# Nanobody variants against ADP-ribose pyrophosphatase

Target, ADP-ribose pyrophosphatase (possibly one domain of it): MMSLMPKIGVGVLVFREGKLLLGRRKGSHGAGFWSAPGGHLEFGETPEQCAMRETLEETGLSLDVVQPGPWVNDIFTAEQKHYVTLFCIAESKAGQGEPINTEPEKCEGWGWYDCEQLPQPLFQPLEDLIEKVGNIKNLI

Starting nanobody: QVQLVESGGGLVQVGGSLRLSCVVSGSVSSKAVMGWYRQAPGKRREMVADISSSGITAYAGSVKGRFTISRDNAKKTSYLQMNNVKPEDTGVYYCRLGYSGYYWGQGTQVTVSS

Predicted structure:
């Protein structure tokens, strides 16, 4: 009846002074896992536009430079879910202040983490990205 | 095609106020971030303010507390209210839609004089 379609997500690797922006998910799927800002790509939006929108809406940060990064593919057969996550690489200057937790029912807050000492466990798309590229710092 | 038309620029005295408007026409996502950038002579274009479709804002430190960005989603319009302007605010103000400059207006000159 209804066709199963892959969903396209955007994950945003936001860097400030060499550290990565992460928040711990709560209240829904993936609770307890650390993730970058992100969300679903909407019709008519480029991945870069989505990255800017989701980051601004979730953290209050404006992005300085947004560039395309790698993508990863996650098939969850048991849940009948298929996500392709497009990662974008972005910077936020220190003069823009600290991130705001705009959705406290979905996130425990945002922090800046050393790329060689990332918190665990990571949300699956981010884990897959690291397996693909080694160290996230290699993308900058 | 997408067009952005800025208006409201001009001459304003130090400490004064000015309101810029940007009207977007054409087919573009209603979820796009709208914003304002500026460029002073001899300098790079810099971010001034951004606003999401749900009204979340961000400001450059140099304008925070003095400038206010707003938007009217139905009219596809963003506004930049500039209060307590300083000589350093002089420049060409560009409306933008999204990042990377794909959709930019032609700019409107703001000149702050004593």

The site centers on a helical stretch of the target, where nonpolar Met52 and Leu56 lie among Gln49, Arg53 and Glu57, flanked by loops rich in acidic residues. All structures and binding changes here are computed predictions, not observations. Numbering is sequential along each chain rather than by an antibody scheme, and every edit is to the nanobody.

## Lys31→Gln/Ala58→Leu

This variant is predicted to weaken binding greatly relative to the start, and has no reliable pose. In CDR1, Lys31 forms a salt bridge with target Glu42, which neutral glutamine cannot replace. In CDR2, leucine may crowd the spot where Ala58 meets target Ser62. Either could be responsible.

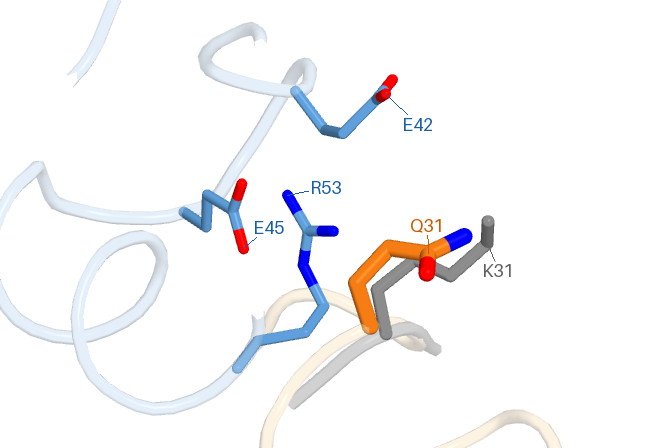
Lys31→Gln near target Glu42, Glu45 and Arg53, with the old side chain gray, the new one orange and target residues blue. Throughout, dashed lines are the polar contacts of just the one model drawn; a bond that most other predictions lack is treated as absent in the text.

## Ser29→Asn/Val33→Ile

Predicted binding is essentially unchanged, so the start remains the current lead. Asn29 hydrogen-bonds to the backbone of target Phe43, and Ile33 keeps valine's contacts with target Met52, Arg53 and Leu56. The pose shifts, bringing nanobody Ile56 against target Thr102 but taking nanobody Tyr99 off Met52, so gains and losses may cancel.

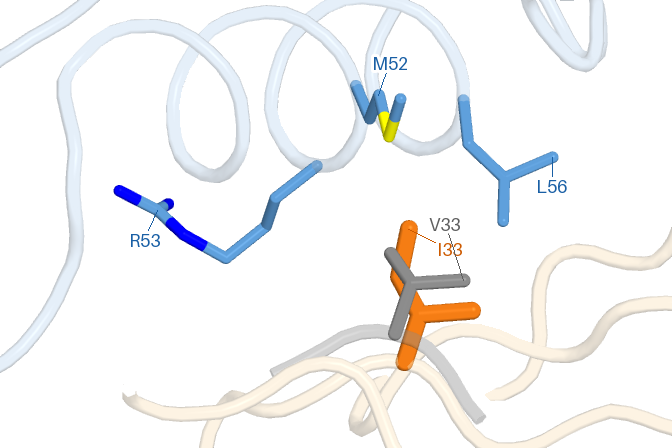
Val33→Ile beside target Met52, Arg53 and Leu56.

## Ser52→Asp/Ser54→Asn/Gly98→Ser/Tyr99→Ala

The modelled interaction gets much weaker, and the nanobody cannot be placed with confidence. Aspartate brings a negative charge to where Ser52 lies against target Leu56 and Glu57, a plausible source of repulsion. Alanine removes the ring that rests on target Met52, Val65 and Val66. Ser54 and Gly98 had only marginal contacts.

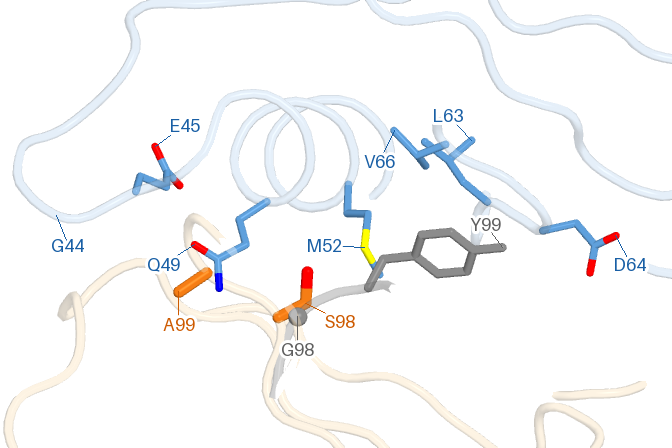
Tyr99→Ala/Gly98→Ser laid onto the earlier design's pose, near target Gln49, Met52 and Val66.

## Ser52→Val/Gly98→Asp

These edits are expected to reduce affinity sharply, and no dependable pose emerges. Branched valine may not fit serine's space against target Leu56 and Glu57. Aspartate adds charge and restricts the CDR3 backbone where glycine skims target Gln49 and Met52.

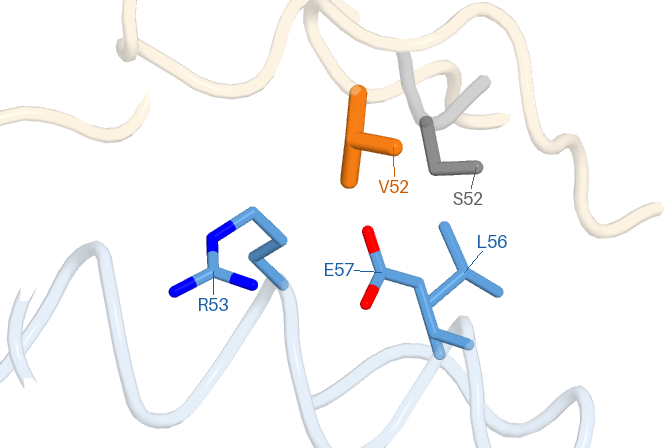
Ser52→Val beside target Arg53, Leu56 and Glu57.

## Ile56→Trp/Arg96→Tyr/Leu97→Ile/Tyr103→Leu

The variant is far inferior by the score, with its placement uncertain. Tryptophan may be too large to follow Ile56 against target Leu56 and Glu57. The other edited residues have little or no target contact, though they could support the shape of CDR3.

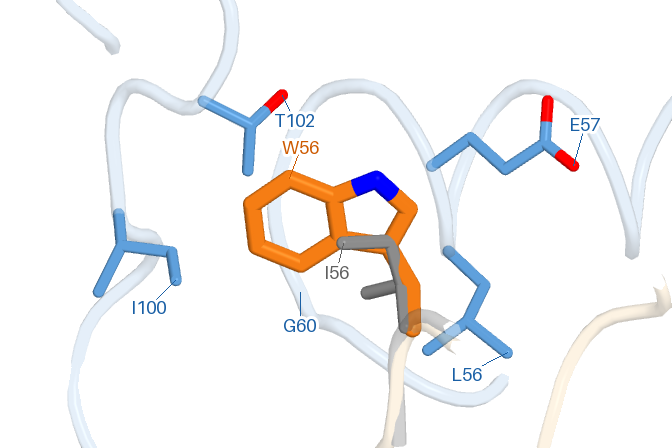
Ile56→Trp near target Leu56, Glu57 and Thr102.

## Ser54→Lys/Tyr99→Ser

This pair is predicted to strengthen binding and becomes the current lead. Ser54 only grazes target Glu57, whereas lysine lies along it and forms a salt bridge. Ser99 loses tyrosine's contact with target Val65 but keeps Met52 and Val66, and hydrogen-bonds to the backbone of target Glu48. Both polar contacts may contribute, and the aromatic ring appears dispensable.

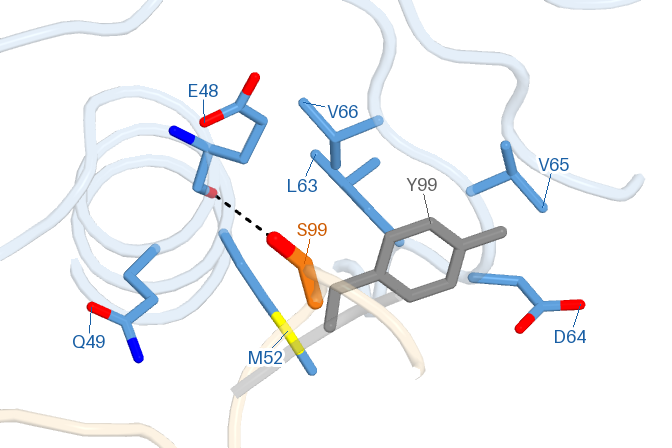
Tyr99→Ser near target Glu48, Met52, Val65 and Val66.

## Val33→Leu/Ile56→Ser

Against the current lead, the modelled interaction is much weaker and the pose unresolved. Both original residues touch target Leu56. Serine gives up much of that nonpolar cover, while leucine branches farther out than valine and may fit poorly among target Met52, Arg53 and Leu56.

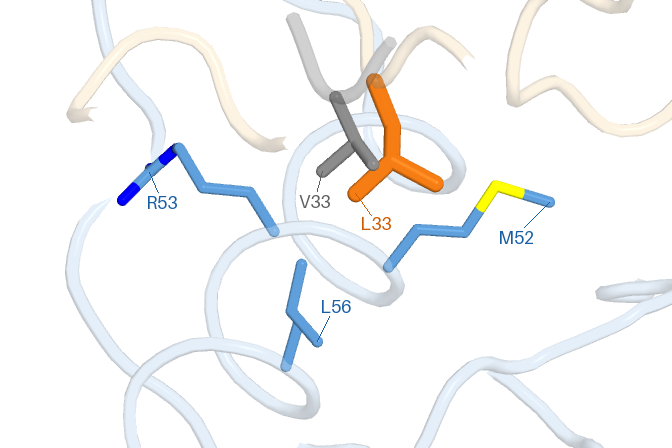
Val33→Leu beside target Met52, Arg53 and Leu56.

## Ser29→Leu/Val33→Ile/Thr57→Ala/Tyr102→Phe

Affinity is expected to rise, and all four edits carry forward. Leu29 rests on target Gly44 and Glu45, which serine only brushes, and Phe102 reaches target Met52, where tyrosine had no steady contact. Ile33 keeps the same partners, and position 57 stays peripheral.

The pose shifts, adding contact between nanobody Ile56 and target Thr102. It also puts nanobody Lys31 near the like-charged target Arg53, and costs nanobody Arg96 its hydrogen bonds to the target's Leu63 and Asp64 backbone and its salt bridge with Asp64. The added packing seems to outweigh these costs.

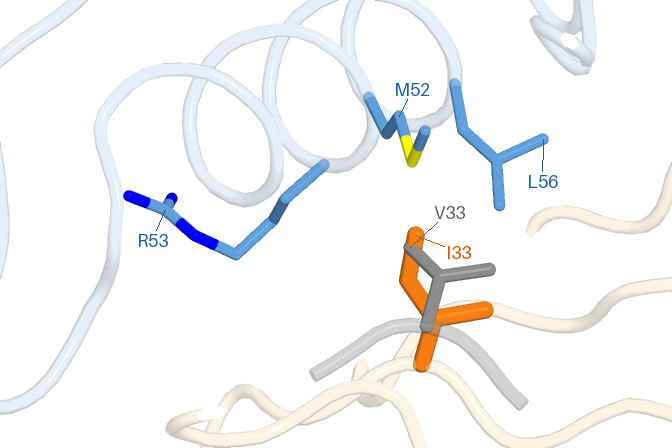
Val33→Ile with target Met52, Arg53 and Leu56.

## Ile51→Tyr/Gly98→Gln

The edits are predicted to weaken binding, so the current lead stands. Gln98 gains contact with target Gln49 and Met52, including a hydrogen bond to the Gln49 backbone, while Tyr51 loses isoleucine's faint touch on target Leu56. Elsewhere, nanobody Leu29 leaves target Glu45 and nanobody Ile33 leaves Met52, suggesting that the larger side chains unsettle existing packing.

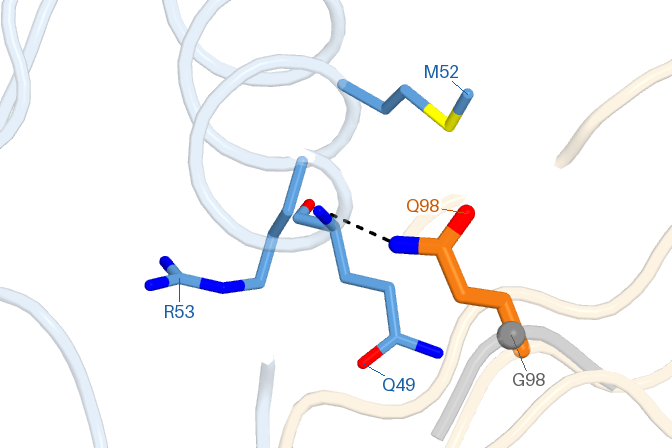
Gly98→Gln near target Gln49, Met52 and Arg53.

## Gly98→Thr/Gly101→Asp

This variant is superior by the score and takes over as the current lead. Both new residues, like the glycines, only skim target Gln49, with Thr98 also brushing Met52. The contacts do not explain the gain, though replacing flexible glycines may steady CDR3.

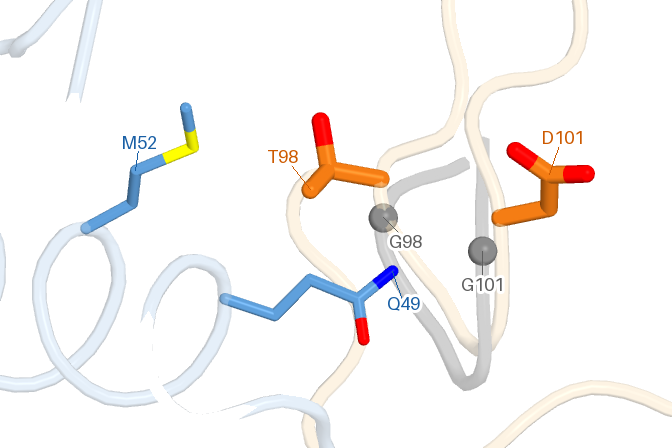
Gly98→Thr/Gly101→Asp beside target Gln49 and Met52.

## Ala32→Asn/Phe102→Met

The modelled interaction gets stronger, and both edits join the current lead. Asn32 lightly touches target Arg53, where alanine had no steady contact, and Met102 takes over the packing on target Met52. Nanobody Thr98 now rests on target Gln49, and the backbone of nanobody Asp101 hydrogen-bonds to it. Flexible methionine may let CDR3 settle closer.

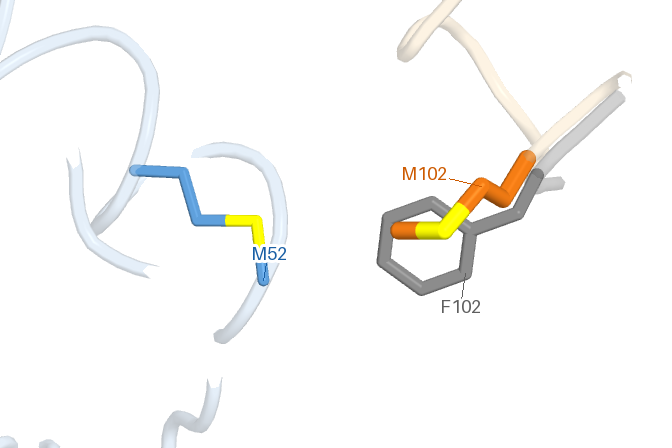
Phe102→Met against target Met52.

## Leu29→Ser/Lys54→Ser

Restoring these serines is expected to reduce affinity, and neither is kept. Position 29 loses its hold on target Gly44 and Glu45. Position 54 gives up packing on target Glu57 and its salt bridge, which in the current lead is with target Glu103. The backbone hydrogen bond from nanobody Asp101 to target Gln49 also disappears. The longer side chains seem useful, though their shares cannot be separated.

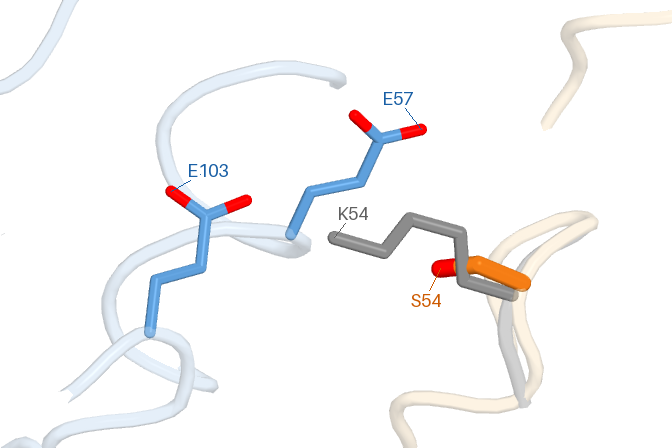
Lys54→Ser near target Glu57 and Glu103.

## Ser52→Ile/Asp101→Ile

The variant falls far below the current lead by the score. Ile52 still meets target Leu56 and Glu57, but nanobody Ile33 and Ile56 both lose Leu56, as though the extra bulk props the surfaces apart. Ile101 also lacks the backbone hydrogen bond to target Gln49.

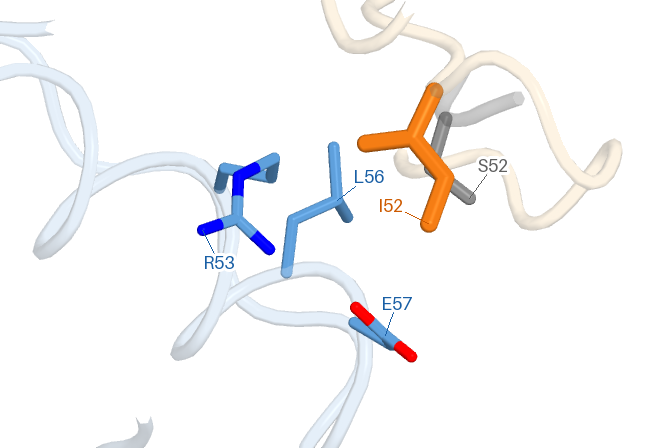
Ser52→Ile beside target Arg53, Leu56 and Glu57.

## Ser52→Asn/Asp101→Leu

Predicted binding weakens greatly. Asn52 keeps target Leu56 but loses Glu57, nanobody Ile33 slips off target Arg53, and Leu101 forfeits the backbone hydrogen bond to target Gln49. Even a polar residue may be too large at 52, although the edit at 101 could account for the loss.

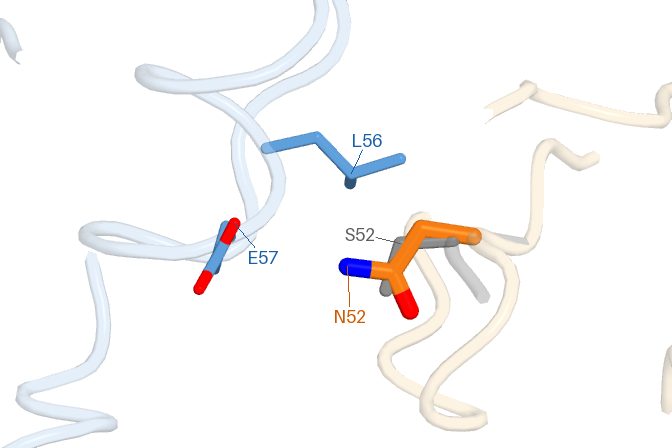
Ser52→Asn beside target Leu56 and Glu57.

## Lys31→Arg/Ala58→Ser

This pair is expected to reduce affinity severely and is not kept. Arg31 retains the salt bridge to target Glu42 and adds others to target Glu54 and Glu57, while staying near the positive Arg53. Ser58 hydrogen-bonds to target Ser62 and the Gly60 backbone, which alanine only grazes. These contacts do not explain the drop, though stripping water from polar groups may cost more than the new bonds repay.

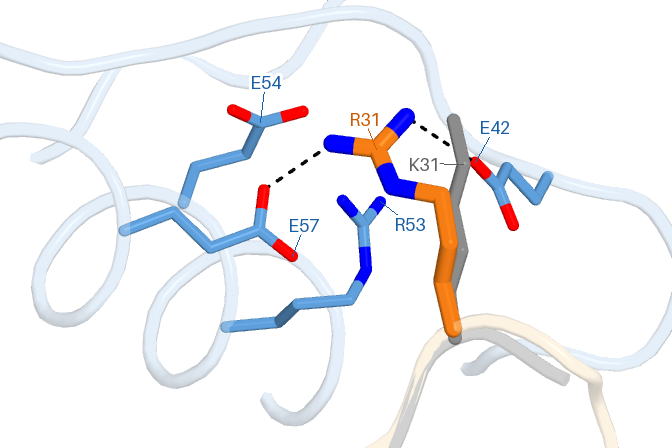
Lys31→Arg among target Glu42, Arg53, Glu54 and Glu57.

## Sequence and complex

The best design overall is the variant that added Ala32→Asn/Phe102→Met. Relative to the start it carries Ser29→Leu/Ala32→Asn/Val33→Ile/Ser54→Lys/Thr57→Ala/Gly98→Thr/Tyr99→Ser/Gly101→Asp/Tyr102→Met. It is predicted to bind far more strongly, and its interface is modelled with confidence.

Final nanobody: QVQLVESGGGLVQVGGSLRLSCVVSGSVLSKNIMGWYRQAPGKRREMVADISSKGIAAYAGSVKGRFTISRDNAKKTSYLQMNNVKPEDTGVYYCRLTSSDMYWGQGTQVTVSS

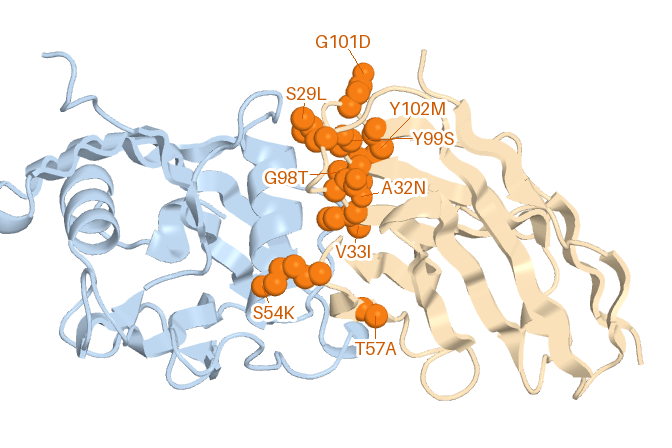
The whole final complex, with the target pale blue, the nanobody pale orange and side chains that differ from the start as orange spheres.

## What this target wants from a binder

The predictions favor medium-sized nonpolar side chains over the target's Met52 and Leu56, supplied by nanobody Ile33, Ile56 and Met102, with Leu29 covering target Gly44 and Glu45. Lysines suit the acidic rim, where nanobody Lys31 pairs with target Glu42 and Lys54 with Glu103 or Glu57. Small or short polar residues complete the interface: nanobody Ser52 lies against target Leu56 and Glu57, Asp50 hydrogen-bonds to target Ser62, and Thr98 and the backbones of Ser99 and Asp101 engage target Gln49.

The predictions disfavor enlarging nanobody Ser52, replacing Lys31, Ile56 or Ala58, and putting a nonpolar residue at 101. These edits always came with others, so each individual effect remains an inference. More broadly, the predictions favor keeping the packing around the target helix over adding polar bonds for their own sake.